# A minibinder against a Streptomyces antibiotic biosynthesis monooxygenase family protein

The target is an antibiotic biosynthesis monooxygenase family protein from an unclassified Streptomyces.

Target sequence: MIELADVDETSPYPKQLLEETGPVVLVNTIVAPDGKVAEVLAAWTQDSVYFKRQPGFISAQMHKGVGSSRALMNIAVWESAGHLHAALTSPEFAGAAERYPDGTVAHPHLYERLAVQGVCVG

Starting binder sequence: NEEEEEAKEEVEELAEALELYIDIARNGGLDADEALDAFFAMLKDHIEDENDELFIELFIEKAKEIKKNYGGDYSDALQDFIDQLEELLQ

In silico complex, binder last:
């Protein structure tokens, strides 16, 4: 099953999910075991069928690591951390982590868009 | 009945996942056989956890419909995938 590792241990993802926020960007780098990138992508795709129907889901964009990389990276937008937290803790999502092959490690983190005129839309 | 309707809903969701996965795998340049083998490996754990015969029969029907939308390597890989599902019924 998939395991989580924090990007920033001083602001761990589980605590971020409990913050009162506006729209958030989830950046989640998922590193597959050797030879298992396709299986990780399959498991993520099944997760995406669930997530796209949840309150507060806005968008997702999966990326494949360049070349022979074992990394996938999802950029998702949610209306708030609370919406994402509710989706992750629903009984309907229970057991989803077990669809991933053993040795899969994810590095999720939540961000807020910054707006800079002419550079970043926000 | 209620059990049959629940199986149909689960099959619809899995069929949607299969279609989305094939499209994203093709877009990502994944080998068709490798891609479908990976989906089958993920699915097999799910199948082993349930009363599987009705689910497998319904999903085979969906996979056959999905296959009609693809040609070449992915059509061939989908046929092998369907054959693997049919072997589970024997």
């Amino acid at each position: 099953m998939i395991e989580l590792a924090d990007v920033d241990e001083t602001s761990p993802y589980p605590k971020q999910l409990l913050e009162e926020t506006g729209p958030v960007v989830l950046v989640n780098t998922i590193v597959a075991p050797d030879g298992k990138v396709a299986e990780v992508l399959a498991a993520w795709t099944q997760d995406s069928v669930y997530f796209k129907r949840q309150p507060g889901f806005i968008s997702a964009q999966m990326h494949k690591g360049v070349g022979s990389s074992r990394a996938l990276m999802n950029i998702a937008v949610w209306e708030s951390a609370g919406h994402l937290h509710a989706a992750l803790t629903s009984p309907e999502f229970a057991g989803a982590a077990e669809r991933y092959p053993d040795g899969t490690v994810a590095h999720p983190h939540l961000y807020e868009r910054l707006a800079v005129q002419g550079v970043c839309v926000g | 009945n209620e059990e049959e309707e629940e199986a149909k809903e689960e099959v619809e969701e899995l069929a949607e996942a299969l279609e989305l996965y094939i499209d994203i795998a093709r877009n990502g340049g994944l080998d068709a056989d490798e891609a479908l083998d990976a989906f089958f490996a993920m699915l097999k754990d799910h199948i082993e956890d349930e009363n599987d015969e009705l689910f497998i029969e319904l999903f085979i029907e969906k996979a056959k419909e999905i296959k009609k939308n693809y040609g070449g390597d992915y059509s061939d890989a989908l046929q092998d995938f369907i054959d693997q599902l049919e072997e589970l019924l024997q």

All structures and binding effects described here are computed, and none is measured.

## The binder's loop and first helix

The first variant makes the binder swaps Leu30Gln and Ala38Pro. Loop residue Leu30 rests on target Ala38 and Lys64, while binder Ala38, in helix 2, meets target Ala38 and Glu39. The predicted verdict is strongly unfavorable, so the starting design remains the incumbent, the best so far. No reliable complex emerges. Proline may distort the helix, and glutamine may weaken a nonpolar contact.

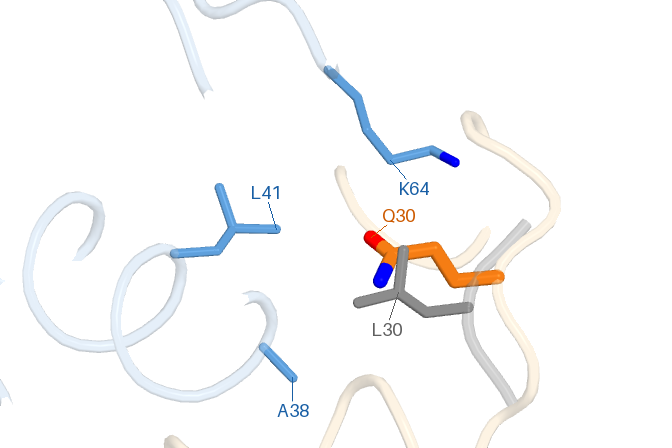
Leu30Gln, overlaid on the incumbent's pose near target Ala38, Leu41 and Lys64, with the old side chain gray, the new one orange and target residues blue. Here and below, any dashes link polar atoms that lie close in one sampled model; the text counts only contacts that most of the models share.

Glu13Asp, Glu16Gly and Leu20Tyr all fall in helix 1. Glu13 forms a salt bridge with target Arg53, Glu16 pairs with target Lys52 and lies against Val49, and Leu20 grazes target Thr45, Val49 and Lys52. Computationally, this variant binds far less favorably than the incumbent, and its placement is uncertain. Glycine removes a charge and tends to loosen helices, while tyrosine may be too bulky.

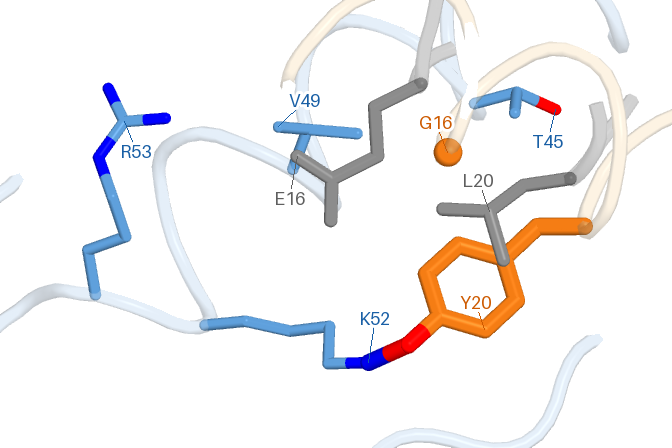
Leu20Tyr and Glu16Gly beside target Thr45, Val49, Lys52 and Arg53.

Glu13Leu and Glu16Ala replace the same acids, and Ala17Ser alters a residue lying against target Gln46. Together they sharply reduce predicted binding, leaving no dependable pose. Neither new residue at 13 or 16 can pair with target Lys52 or Arg53, which is a plausible cause.

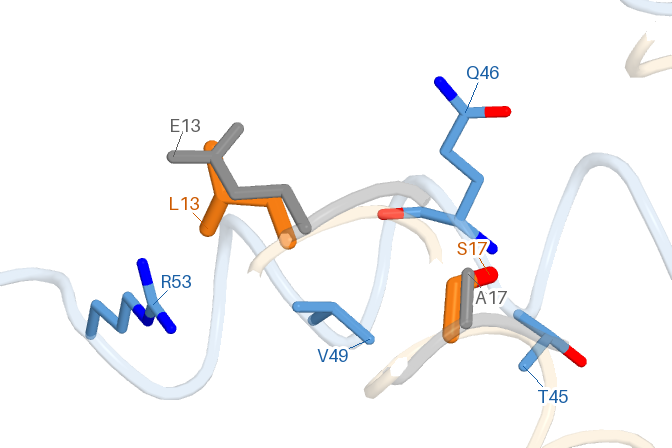
Ala17Ser and Glu13Leu near target Thr45, Gln46, Val49 and Arg53.

## The middle of the interface and its flanks

The next variant combines Tyr21Ala, Arg26Gln and Met42Leu. Tyr21, in helix 1, covers target Leu41, Ala42 and Thr45 and hydrogen-bonds to the backbone of target Ala38. Met42, in helix 2, meets target Ala42, Ala43 and Arg99, and Arg26 has no lasting contact. Here the swaps greatly lower modelled binding, and no clear docking is found. Removing the ring probably leaves a gap over the target helix.

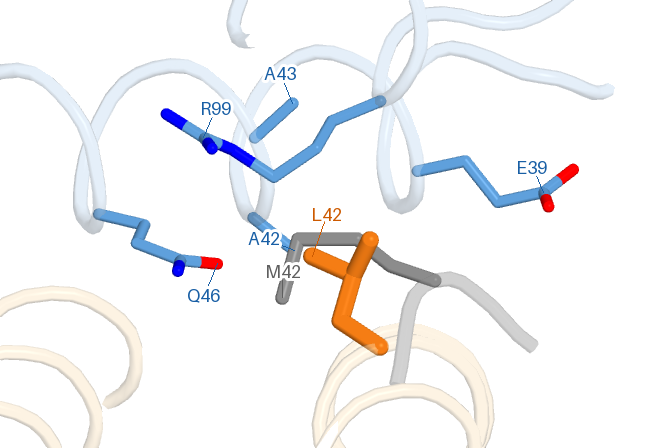
Met42Leu among target Glu39, Ala42, Ala43, Gln46 and Arg99.

Gly29Asp in the loop and Gln79Glu in helix 4 change residues with no steady hold on the target. They accompany Ala38Gln, at the position facing target Ala38 and Glu39. Incorporating them is expected to reduce affinity severely, and the binder's position is unresolved. Glutamine may not fit where alanine sits, although losing a flexible loop glycine could also matter.

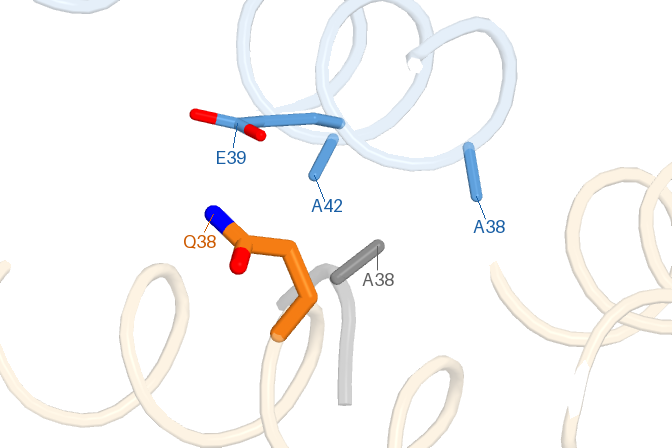
Binder Ala38Gln opposite target Ala38, Glu39 and Ala42.

Tyr21Ala and Met42Leu, the residues on either side of target Ala42, return with Asp80Thr, a helix 4 position without a regular target contact. The computed verdict is again strongly unfavorable, with no trustworthy complex. The repetition points to the shared swaps, most plausibly the lost ring, but does not separate them.

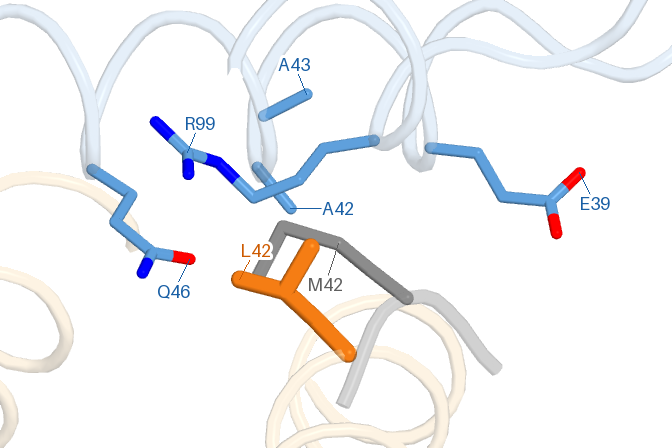
Met42Leu facing target Glu39, Ala42, Ala43, Gln46 and Arg99.

Leu20Lys, Ala38Gln and Ala41Glu follow. Leu20 lightly touches target Thr45, Val49 and Lys52, and both alanines adjoin target Glu39, Ala41 only faintly. In the model, this variant binds far worse than the incumbent and cannot be placed with confidence. Repulsion is a reasonable suspect, since the swaps put lysine near target Lys52 and glutamate near target Glu39.

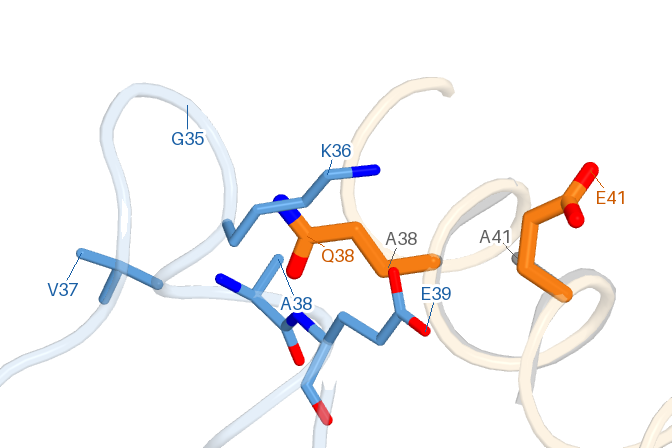
Binder Ala38Gln and Ala41Glu, overlaid on the incumbent's pose near target Lys36, Ala38 and Glu39.

Glu13Leu, Ala17Phe and Ala38Leu put larger or greasier side chains where the binder meets target Arg53, Gln46, and Ala38 with Glu39, respectively. Their predicted effect is a steep drop in binding, without a credible pose. The alanines may mark places where the helices approach too closely for extra bulk, and leucine cannot keep the salt bridge.

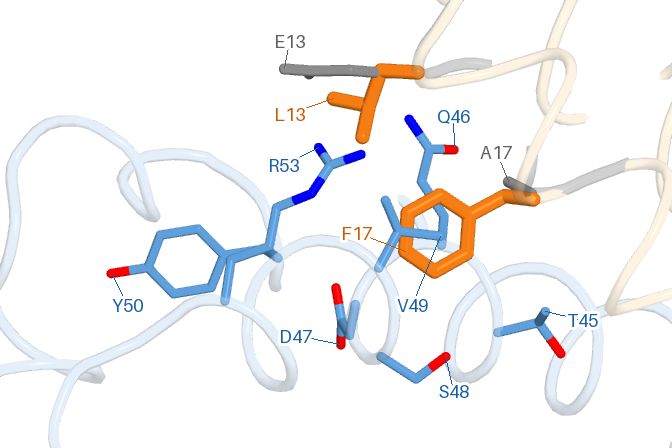
Ala17Phe and Glu13Leu, overlaid on the incumbent's pose near target Gln46, Val49, Tyr50 and Arg53.

## Along the target helix, from Glu39 to Arg53

Leu20Met changes the residue skimming target Thr45, Val49 and Lys52, and Asp45Lys changes a helix 2 residue with no stable partner. Here the pair raises predicted binding, and the variant becomes the incumbent. Met20 settles onto target Thr45 and Val49, and Lys45 forms a salt bridge with target Glu39. Methionine's flexible reach and the complementary charge may both help, though neither is tested alone.

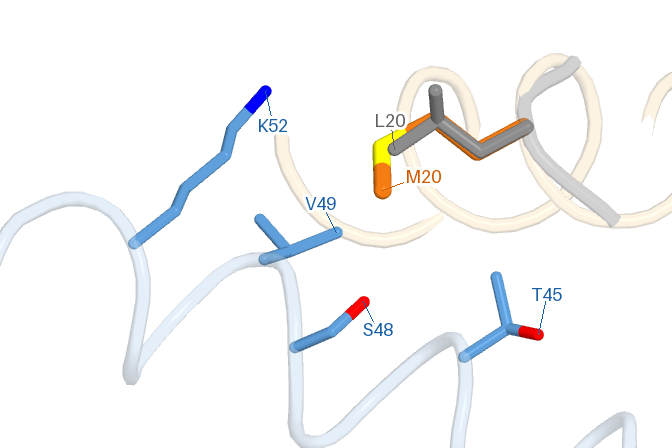
Leu20Met beside target Thr45, Ser48, Val49 and Lys52.

Tyr21Arg and Ile24Val alter neighbors on helix 1. In the new incumbent, Tyr21 lies over target Leu41, Ala42 and Thr45, and Ile24 touches target Leu41 and Met62. Incorporating both is expected to cut affinity heavily, and no convincing arrangement is found. A charged group and a shorter side chain probably cover this largely nonpolar patch poorly.

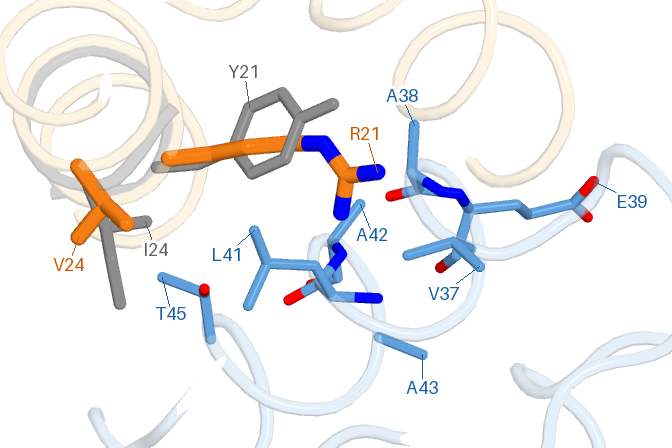
Tyr21Arg and Ile24Val, overlaid on the incumbent's pose near target Ala38, Leu41, Ala42 and Thr45.

Tyr21Phe, Phe39Leu and Met42Leu surround target Ala42. Tyr21 also covers target Leu41 and Thr45, Met42 also reaches target Ala43 and Arg99, and Phe39 makes only glancing contact. The predicted verdict is strongly unfavorable. Phe21 keeps the ring's packing and Leu39 stays marginal, but Leu42 loses target Ala43. Elsewhere, binder Glu16 and Ala17 no longer rest on target Val49 and Gln46, and Gly28 loses its backbone hydrogen bond to target Lys64. Such scattered losses suggest that the binder shifts as a whole.

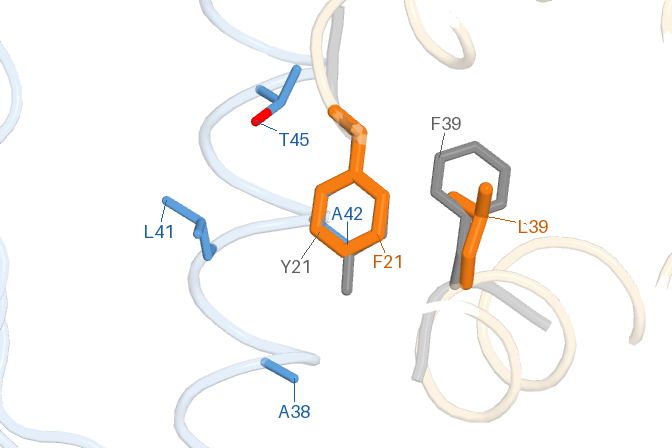
Tyr21Phe and Phe39Leu near target Ala38, Leu41, Ala42 and Thr45.

Leu14Phe and Glu34Arg replace residues that brush target Gln46 and Ala38, respectively. With them comes Glu16Ser, at an acid that now bridges both target Lys52 and Arg53 while lying on Val49. Computationally, the variant binds much less favorably than the incumbent, with no well-defined pose. Serine can make neither salt bridge, consistent with the earlier losses involving position 16.

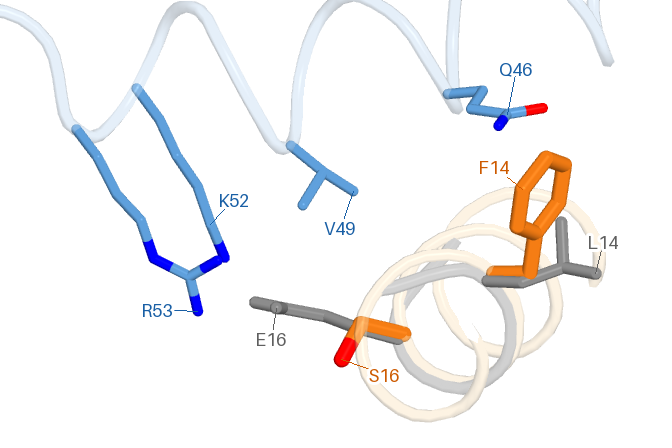
Glu16Ser and Leu14Phe, overlaid on the incumbent's pose near target Gln46, Val49, Lys52 and Arg53.

## The target's strand residues and the Arg99 side

Glu16Ala changes the same acid, alongside Ile24Met and Gly28Tyr. Ile24 meets target Leu41 and Met62, and the Gly28 backbone hydrogen-bonds to target Lys64. The combined effect is to reduce predicted binding, clearly but less drastically. Tyr28 keeps the hydrogen bond and spreads over target Val37, Leu41, Lys64 and Leu72. However, Ala16 loses its hold on the target, Met24 retains only target Leu41, and binder Lys45 parts from target Glu39. The added packing apparently fails to repay these losses.

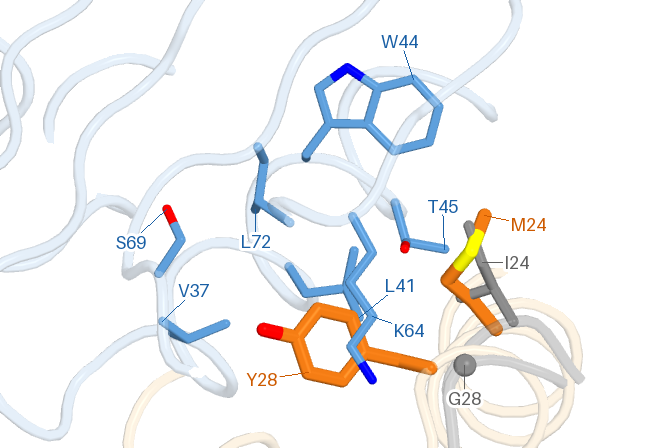
Ile24Met and Gly28Tyr near target Val37, Leu41, Lys64 and Leu72.

Leu30Ser, Lys45Arg and His46Glu change the residues that engage target Ala38, Glu39 and Arg99, respectively. Here the swaps lower modelled binding drastically, and the complex is poorly defined. Serine gives up nonpolar surface in the loop, which may contribute. The other two swaps look electrostatically reasonable, and the contacts do not reveal their effect.

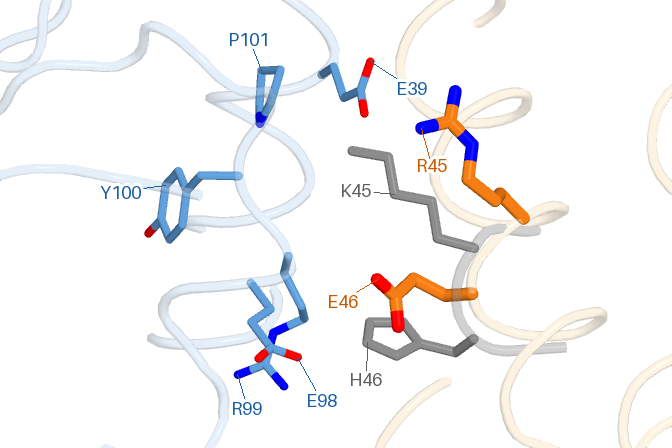
Lys45Arg and His46Glu, overlaid on the incumbent's pose near target Glu39, Glu98, Arg99 and Tyr100.

Met20Arg replaces the side chain resting on target Thr45 and Val49, while Phe39His and Ala41Gly alter residues that just reach target Ala42 and Glu39, respectively. Incorporating them is predicted to reduce affinity greatly, and no binding mode is secure. Like lysine before it, arginine at 20 brings positive charge toward target Lys52. The other swaps may also unsettle helix 2.

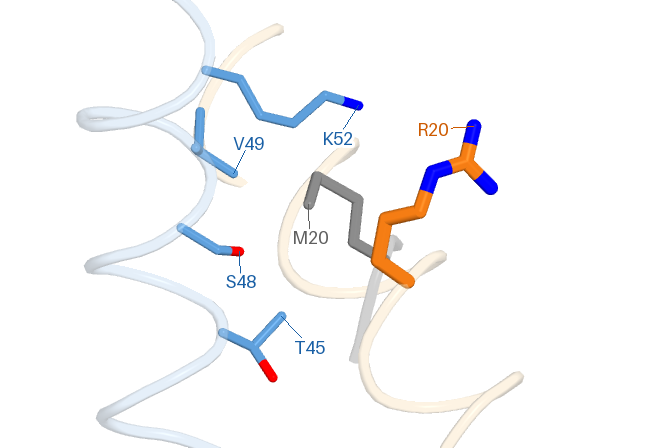
Met20Arg beside target Thr45, Ser48, Val49 and Lys52.

Tyr21Phe and Met42Leu, flanking target Ala42, now appear with His46Asn, whose histidine leans on target Arg99. The computed verdict is favorable, and this variant becomes the incumbent. Phe21 preserves the ring's contacts, Leu42 meets target Ala42, Ala43, Gln46 and Arg99, and Asn46 hydrogen-bonds to target Gln46. Binder Ala41 closes onto target Glu39, while Lys45 trades its salt bridge for packing against target Arg99. Since the same swaps at 21 and 42 fared badly with Phe39Leu, the difference presumably lies in keeping Phe39, gaining Asn46, or both.

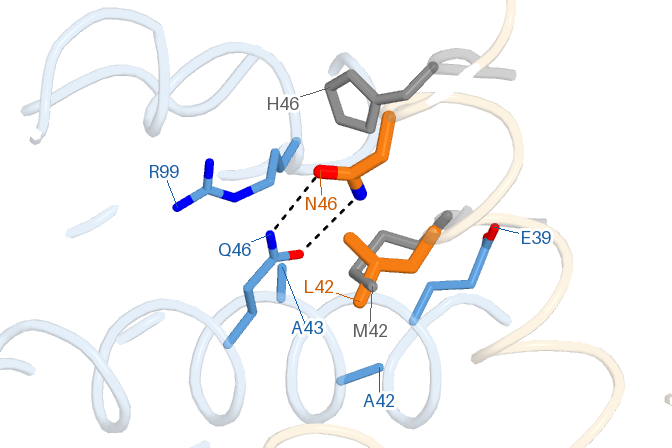
Met42Leu and His46Asn among target Glu39, Ala42, Ala43, Gln46 and Arg99.

## The two ends of helix 1 and the adjoining loop

Glu13Asp, Gly28Ala and Leu30Ile are conservative swaps. In the incumbent, Glu13 only grazes target Val49, the Gly28 backbone bonds to target Lys64, and Leu30 rests on target Ala38. Computationally, the variant binds more favorably and becomes the incumbent. Asp13 restores a salt bridge to target Arg53, while Ala28 and Ile30 keep their predecessors' contacts. The bridge may help, as may alanine's preference for helices, but neither is isolated. The earlier loss involving Glu13Asp therefore more likely reflects its companions, Glu16Gly and Leu20Tyr.

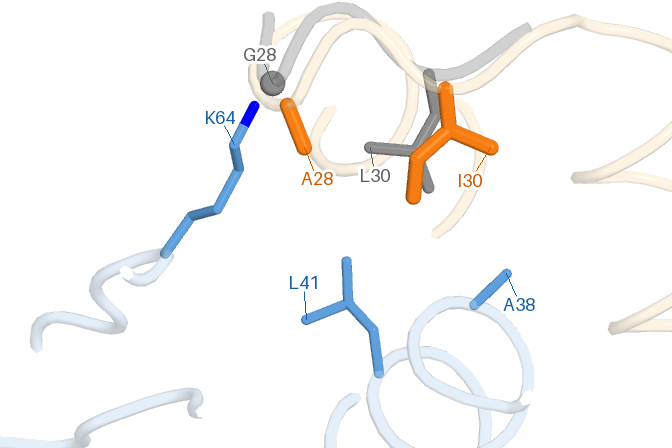
Leu30Ile and Gly28Ala near target Ala38, Leu41 and Lys64.

## The resulting design and the target's preferences

This variant is the best overall. It carries Glu13Asp, Leu20Met, Tyr21Phe, Gly28Ala, Leu30Ile, Met42Leu, Asp45Lys and His46Asn. Its modelled interface is confident, and its predicted binding is far better than that of the starting design.

Final binder sequence: NEEEEEAKEEVEDLAEALEMFIDIARNAGIDADEALDAFFALLKKNIEDENDELFIELFIEKAKEIKKNYGGDYSDALQDFIDQLEELLQ

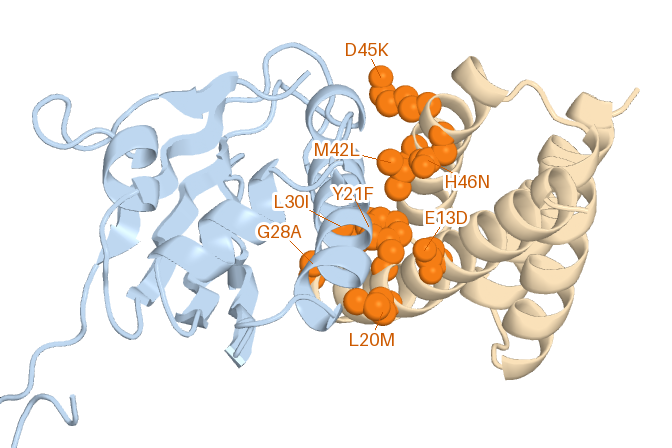
The whole final complex, with the target pale blue, the binder pale orange and side chains that differ from the start as orange spheres.

The predictions favor a binder that covers the target helix from Ala38 to Arg53 with a nonpolar center and polar edges. At the center, they favor an aromatic ring at binder position 21 over target Leu41, Ala42 and Thr45, with no need for a hydroxyl. Around it sit methionine at 20 on target Thr45 and Val49, isoleucine at 24 on target Leu41 and Met62, leucine or methionine at 42 on target Ala42, Ala43 and Arg99, and isoleucine or leucine at 30 on target Ala38.

At the edges, the predictions favor acids at binder positions 13 and 16 facing target Lys52 and Arg53, asparagine at 46 for target Gln46, and lysine at 45 near target Glu39 and Arg99. The backbone at binder position 28 holds target Lys64. Alanine appears to suit the close approaches at binder positions 17, 38 and 41.

The predictions disfavor removing the acid at 16 or the rings at 21 and 39, placing positive charge at 20, making 30 polar, and introducing bulk or proline at 38. Because every variant combines several swaps, these position-by-position preferences remain inferences.